# Designing a minibinder for prostaglandin D2 synthase a

The target is prostaglandin D2 synthase a from Protacanthopterygii.

Target sequence: MRITFVTMATAMVCLMGVHGDVQPQRDFDLQRFAGKWYRVGLAYDSPGFTALYRDKLRVSMGILNPQTNGNVNLTMWTQRSSGCRSKLYTYEKTAIPGAFTYFSTRHNKVKDITVVETNYNEYALVLKHKKMDREYTQVALYGRSQKVKPEVIQKFRDFATSHGFPKDAILTPPPAENCPPSGR

Starting binder: DRLRRELDEIAAELVEEAGNPRAKRDAKRIQERIYRKYRDDPDRAKRLLKEKFYAKEFGDDVEGIEIPDELE

Folding the sequences together gives this model.
Amino acid sequence: MRITFVTMATAMVCLMGVHGDVQPQRDFDLQRFAGKWYRVGLAYDSPGFTALYRDKLRVSMGILNPQTNGNVNLTMWTQRSSGCRSKLYTYEKTAIPGAFTYFSTRHNKVKDITVVETNYNEYALVLKHKKMDREYTQVALYGRSQKVKPEVIQKFRDFATSHGFPKDAILTPPPAENCPPSGR
Amino acid sequence: DRLRRELDEIAAELVEEAGNPRAKRDAKRIQERIYRKYRDDPDRAKRLLKEKFYAKEFGDDVEGIEIPDELE
């Protein structure tokens, strides 16, 4: 059996980790993607999301730590009335670089995560799908800084619009105050 | 009374939107607590019914975003 057979089988497996017709960043490099990211834009069609969070949402900081097996630990900080809290999320790799899964124990649901586009040192566009009784779509913009160029914000808004989000559902929240604390 | 009828209507809409087996029970439990505690503030009661139901059925599914303390 030739190398061609193995190549064909590998290609078929690689396509399984991608949702619909959306592809991850070409030649996605997990080590370059590692480190600190700020979620500076968000659009999500989960029921009640805007009602619960529009006025409370702030820029969130996360630290992305690749594991040797290709999985990713993401620590995210959130500002609450009780203080600044962190939570760990473990994304499992798929056969497709830049595509991950996350299992939500609370809802027994699998979430598909795709790093759609990134230049590694400035921004990343991330698409997530949650499957329940139906599919819910989340589009997020991450920046290496809490402030990103207007051109990057517009790219995010155009991407969200292409996924059906009206203008008023595409959120760019204000920076968080002291979360995580200034020592970071 | 009028508040109870309005809460019944809101709960029915929320249950249909959620479309899962636990939604009806969750809505009923939340509705009963809300009516008992907030019957003198109908606008707050209606808002909290929606917010507590959404937090229960759809909350904590975005990284770094947790259910607000006042809804727990």

All structures and changes in binding described here come from computation, not measurement.

1. What do the swaps Glu51Met/Gly59Ala do in the binder's third helix? They are predicted to boost binding, and both are kept. Met51 only grazes target Leu52, where glutamate rested, and Ala59 trades a backbone hydrogen bond to target His107 for a light touch on Lys87. Binder Phe58 shifts from target Pro47 and Met132 to Tyr44, Gly48 and Phe49, which may suit its ring better.

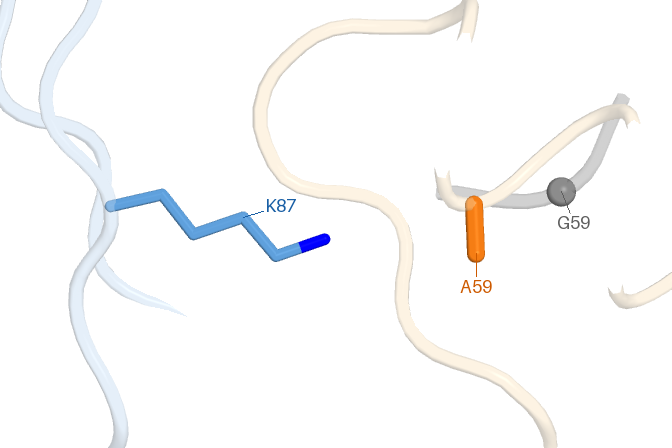
Gly59Ala near target Lys87, with the old binder laid onto the new pose (old side chain gray, new orange, target blue). Dashes in these pictures mark polar contacts in a single prediction; the text goes by what most predictions agree on, which may be fewer bonds.

2. How does Glu57Phe/Glu63Asp/Glu70Asp fare? Predicted affinity falls sharply, and the variant cannot be placed reliably. All three glutamates form salt bridges with the target: Glu57 with Arg106, Glu63 with Lys111 and Lys128, and Glu70 with Lys56. Removing one charge and shortening the reach of two may disrupt these pairings.

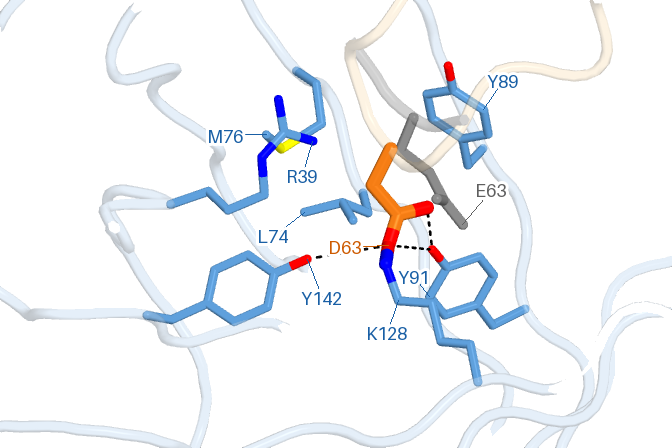
Glu63Asp among target residues including Arg39, Tyr89, Tyr91 and Lys128.

3. What about Glu57Tyr alone? Computed binding hardly changes, and the swap is not kept. Glutamate's salt bridge to target Arg106 and hydrogen bond to His107 give way to glancing contacts with His107 and Met132, suggesting those bonds are dispensable.

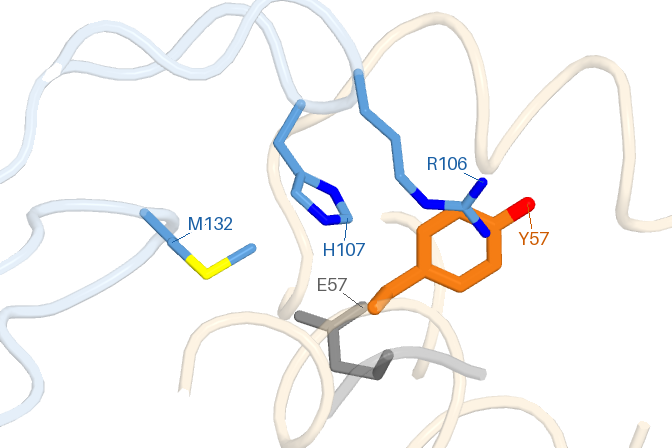
Glu57Tyr with target Arg106, His107 and Met132.

4. What follows from Pro68Ala in the binder's tail loop? The variant is predicted to bind more weakly, so proline stays. Its ring rests against target Tyr53 and Lys56, while alanine finds no lasting partner. Proline's rigidity may also help shape the loop.

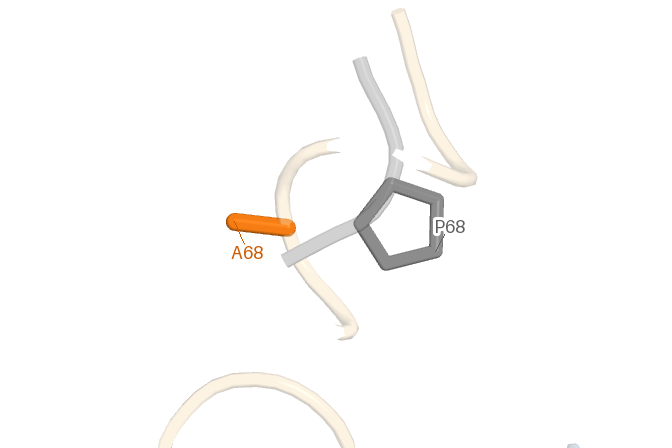
Pro68Ala, with the old binder laid onto the new pose and no target residue near enough to draw.

5. How does Tyr54Ser/Phe58Leu/Glu70Tyr compare? It scores above the best design so far and replaces it. Ser54 loses tyrosine's packing on target Pro47 and Gly48, Leu58 narrows phenylalanine's broad footprint to target Phe49 and Tyr53, and Tyr70 lies against target Lys56 in place of a salt bridge. Binder Asp61 gains a salt bridge to target Lys111 and packing on Lys130, perhaps outweighing the losses.

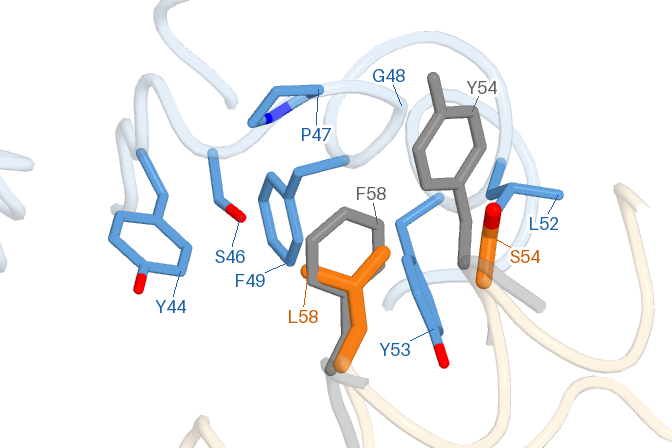
Phe58Leu and Tyr54Ser with target residues including Pro47, Gly48, Phe49 and Tyr53.

6. What happens with Gly64Gln/Ile65Tyr/Glu66Arg? Computed binding goes down steeply, leaving no dependable model of the complex. Gly64 makes backbone hydrogen bonds to target Arg39, Ser60, Thr78 and Tyr89, Ile65 rests on target Tyr53, and Glu66 pairs with target Arg80 and Lys87. Added bulk and a reversed charge could both disturb this fit.

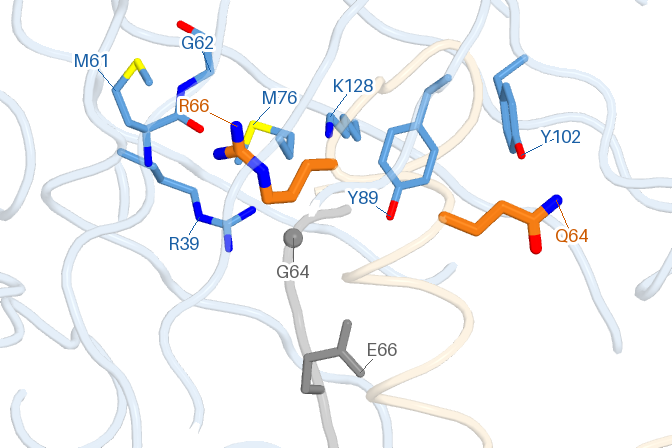
Gly64Gln and Glu66Arg laid onto the earlier pose, with target residues including Arg39, Met76 and Tyr89.

7. Does Glu57Gln/Leu58Phe/Ala59Gly change anything? It is predicted to diminish binding greatly, and its position on the target is uncertain. Of the replaced residues, only Leu58 packs firmly, against target Phe49 and Tyr53. A larger ring might fit poorly, and glycine might loosen the helix.

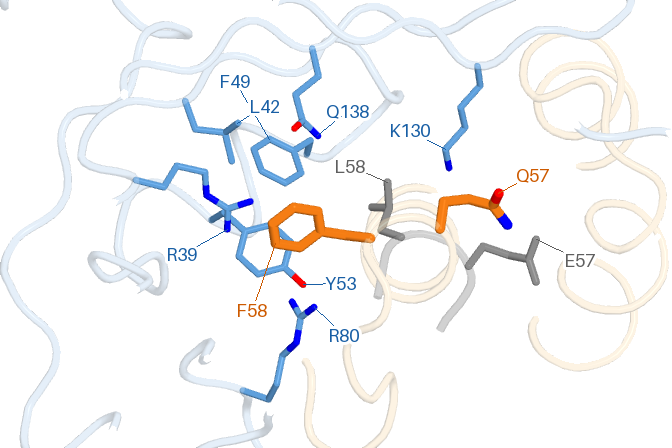
Leu58Phe and Glu57Gln with target residues including Phe49, Tyr53 and Lys130.

8. What if Ser54Tyr restores the starting residue? Predicted affinity rises, and tyrosine is carried forward. Serine only brushes target Leu52, whereas the aromatic ring covers Pro47 and Gly48. Binder Glu17 and Met51 also settle against target Pro47 and Leu52, respectively. Variant 5 therefore probably gained despite its serine.

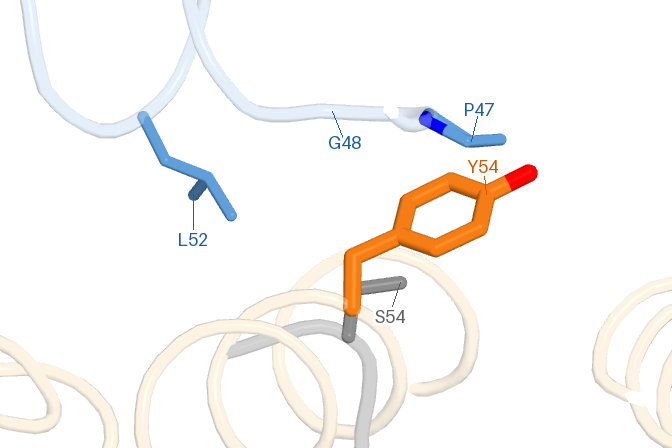
Ser54Tyr with target Pro47, Gly48 and Leu52.

9. How does the tail respond to Glu66Met/Leu71Glu? The variant scores far below the best design so far, with no trustworthy placement. Methionine cannot keep Glu66's salt bridge to target Lys87, and Glu71 puts a charge where leucine lightly met target Leu52. Either could contribute.

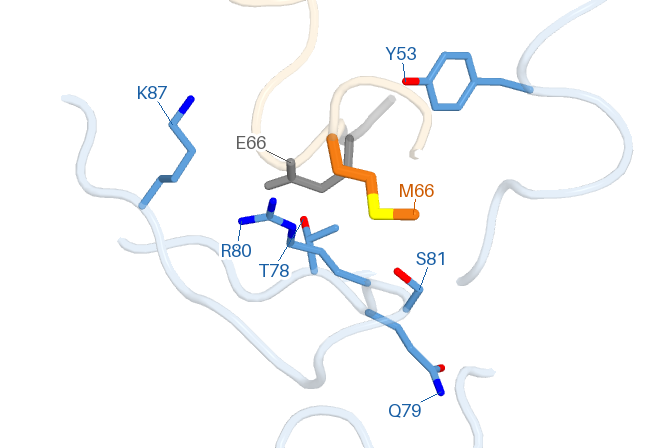
Glu66Met with target residues including Tyr53, Thr78, Arg80 and Lys87.

10. What does Glu63Leu do by itself? Predicted affinity falls steeply, and no reliable complex emerges. Glu63 lies against target Tyr89, hydrogen-bonds to Tyr91 and forms a salt bridge with Lys128. Leucine's side chain can make neither polar link, so this site appears to need more than bulk.

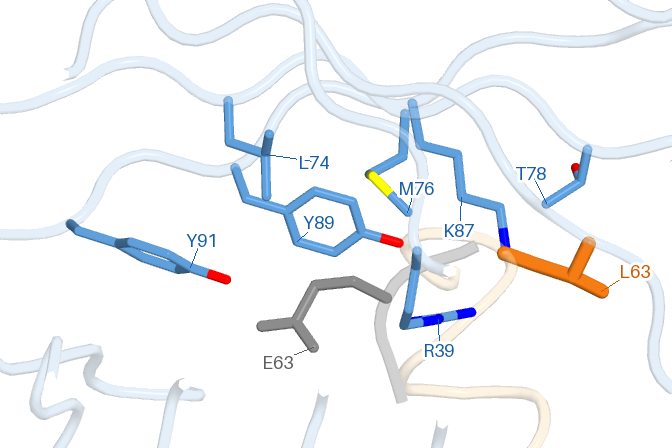
Glu63Leu laid onto the earlier pose, with target residues including Arg39, Tyr89 and Tyr91.

11. What comes of Glu17Met/Glu57Ser/Asp60Glu? It is predicted to bind much more weakly. Met17 keeps the contact with target Pro47, and Ser57, like glutamate, only skims the target. The longer Glu60 exchanges aspartate's salt bridge to target Arg106 for a hydrogen bond to His107, a plausible cause that is not tested alone.

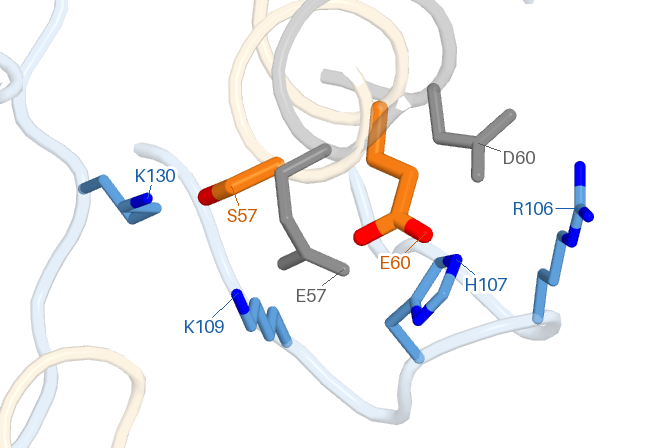
Asp60Glu and Glu57Ser with target Arg106, His107, Lys109 and Lys130.

12. Where does Ala12Asp/Leu58Phe lead? Computed binding goes down sharply. Phe58 keeps leucine's partners and adds target Ser46 and Leu52, while binder Asp60 switches its salt bridge from target Arg106 to Lys87. Position 12 has no steady target contact either way. The ring may shift the binder, though aspartate could also destabilize the first helix.

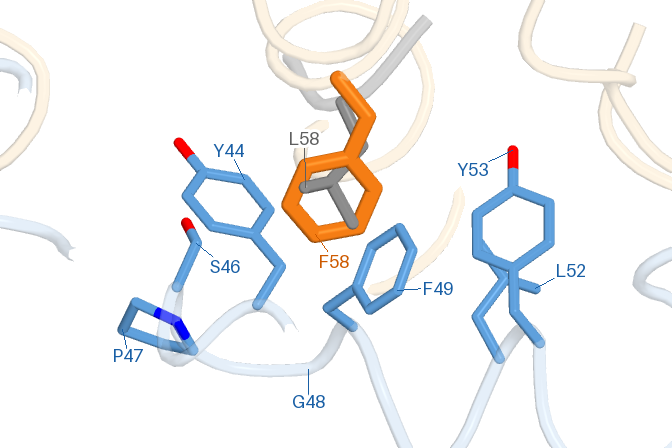
Leu58Phe with target residues including Tyr44, Ser46, Phe49, Leu52 and Tyr53.

13. And Met51Glu/Leu58Phe/Ala59Gly? These reversions are predicted to diminish binding greatly. Glu51 still meets target Leu52, but Phe58 leaves leucine's largely aromatic patch for target Ser46, and Gly59 loses a faint contact with target Lys87. The repeated losses with Leu58Phe point toward leucine, although that swap is never isolated.

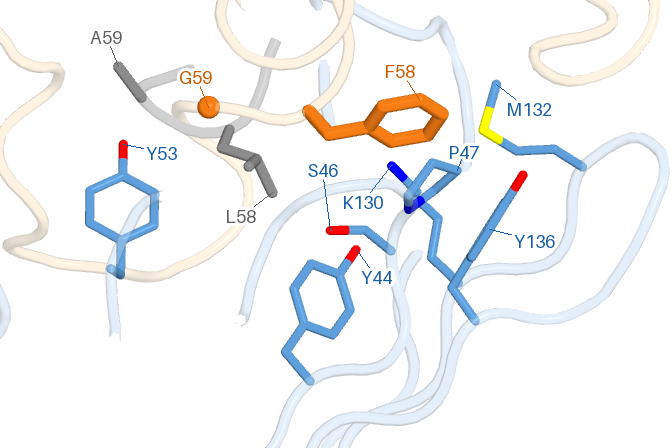
Leu58Phe and Ala59Gly with target residues including Tyr44, Ser46 and Tyr53.

14. Does Glu9Arg in the first helix matter? Predicted affinity stays about level, and Glu9 remains. Neither side chain holds a contact with the target, which probably explains why reversing the charge does so little.

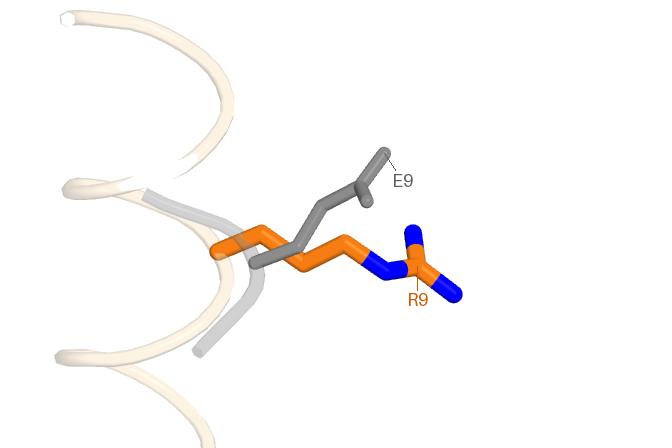
Glu9Arg, with no target residue near enough to draw.

15. What is the effect of Glu17Asp/Glu57His/Glu63Ser? Computed binding goes far down, and the bound arrangement becomes uncertain. Glu17 rests on target Pro47 and Glu57 only grazes target His107. Given variant 10, the likeliest cause is losing Glu63, since short, neutral serine cannot form its salt bridge to target Lys128.

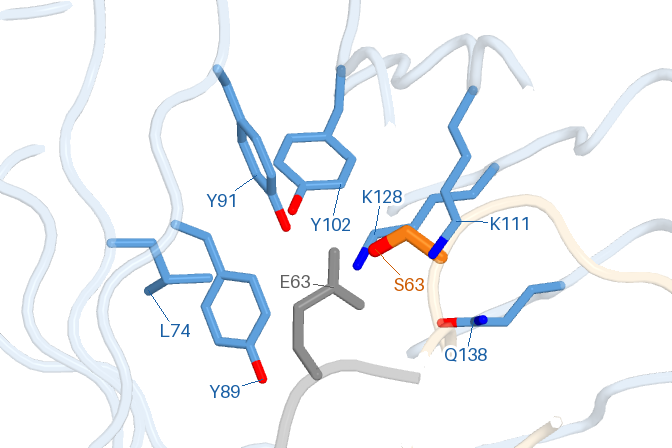
Glu63Ser laid onto the earlier pose, with target residues including Tyr89, Tyr91 and Lys128.

16. How does Met51Leu/Glu57Asp perform? It scores below the best design so far. Leucine meets target Leu52 as methionine does, and Asp57 adds only faint contacts with target Ser46 and Lys130 to the one with His107. The contacts do not explain the drop.

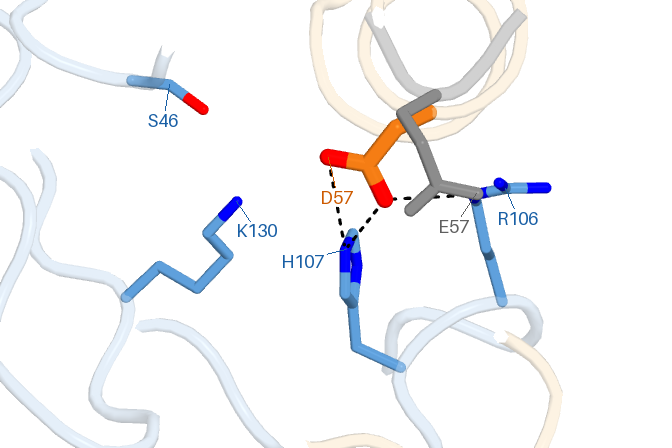
Glu57Asp with target Ser46, Arg106, His107 and Lys130.

17. What does Gly64Trp do in the loop? The variant is predicted to bind far more weakly. Glycine sits lightly among target Arg39, Ser60, Met76, Thr78 and Tyr89. Tryptophan presses against target Met76 and Thr78 and makes a backbone hydrogen bond to Tyr89, so lost contact is an unlikely explanation. The loop may need glycine's small size or flexibility.

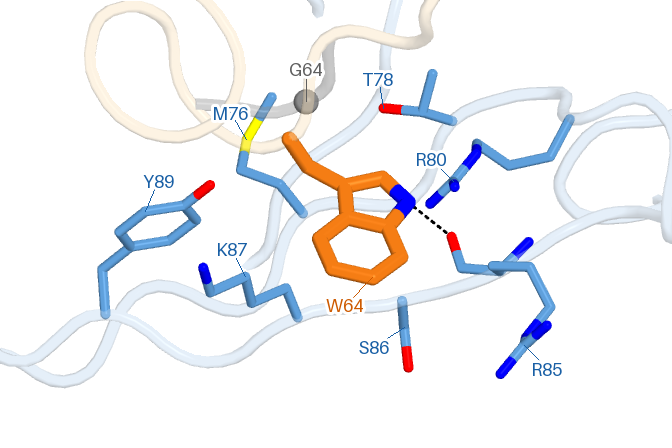
Gly64Trp with target residues including Met76, Thr78 and Tyr89.

18. What results from Arg22Gln/Glu57Gln/Leu71Phe? Predicted affinity falls a long way. Gln22 removes a positive charge beside target Arg106, Gln57 still brushes target His107, and Phe71 sits more firmly on target Leu52 than leucine does. These changes look harmless or helpful and leave the loss unexplained.

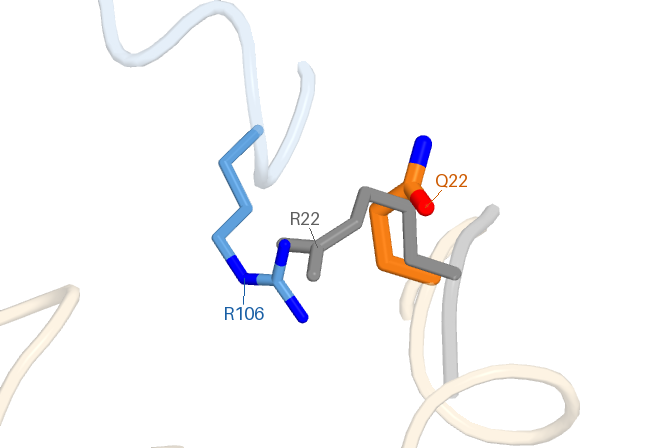
Arg22Gln beside target Arg106.

The best design overall is variant 8, which is predicted to bind far more tightly than the start and differs from it by Glu51Met/Phe58Leu/Gly59Ala/Glu70Tyr.

Final binder: DRLRRELDEIAAELVEEAGNPRAKRDAKRIQERIYRKYRDDPDRAKRLLKMKFYAKELADDVEGIEIPDYLE

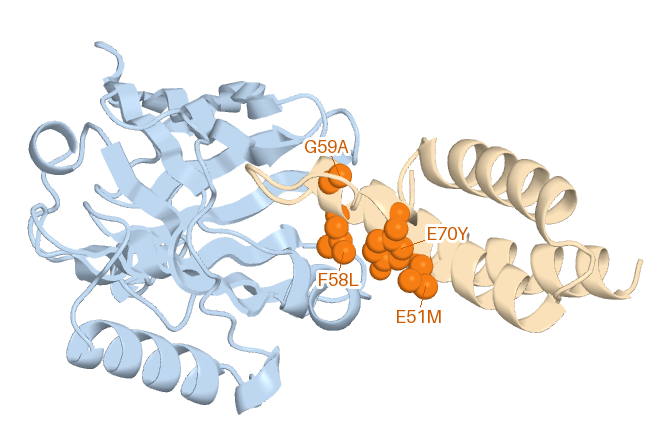
The final complex, with the target pale blue, the binder pale orange and side chains that differ from the start as orange spheres.

The predictions favor a binder whose third helix covers the target's nonpolar patch: Tyr54 on target Pro47 and Gly48, and probably leucine at 58 against target Tyr44, Phe49 and Tyr53. Binder Met51, Ala59 and Tyr70 belong to favorable combinations, but none is tested alone.

They also favor an acidic stretch matched to the target's positive charges. Binder Glu63, paired with target Lys128 and Tyr91, has the clearest support. Binder Asp60 pairs with target Arg106, Glu66 with target Lys87, and the untested Asp61 with target Lys111 and Lys130. The binder's loop scores best with a small Gly64 and with Pro68 against target Tyr53.

The changes to avoid, on these predictions, are removing those paired acids, adding bulk at 64, replacing Pro68 and probably returning phenylalanine to 58. Extra contact alone is a poor guide, since several variants gain it while computed binding goes down.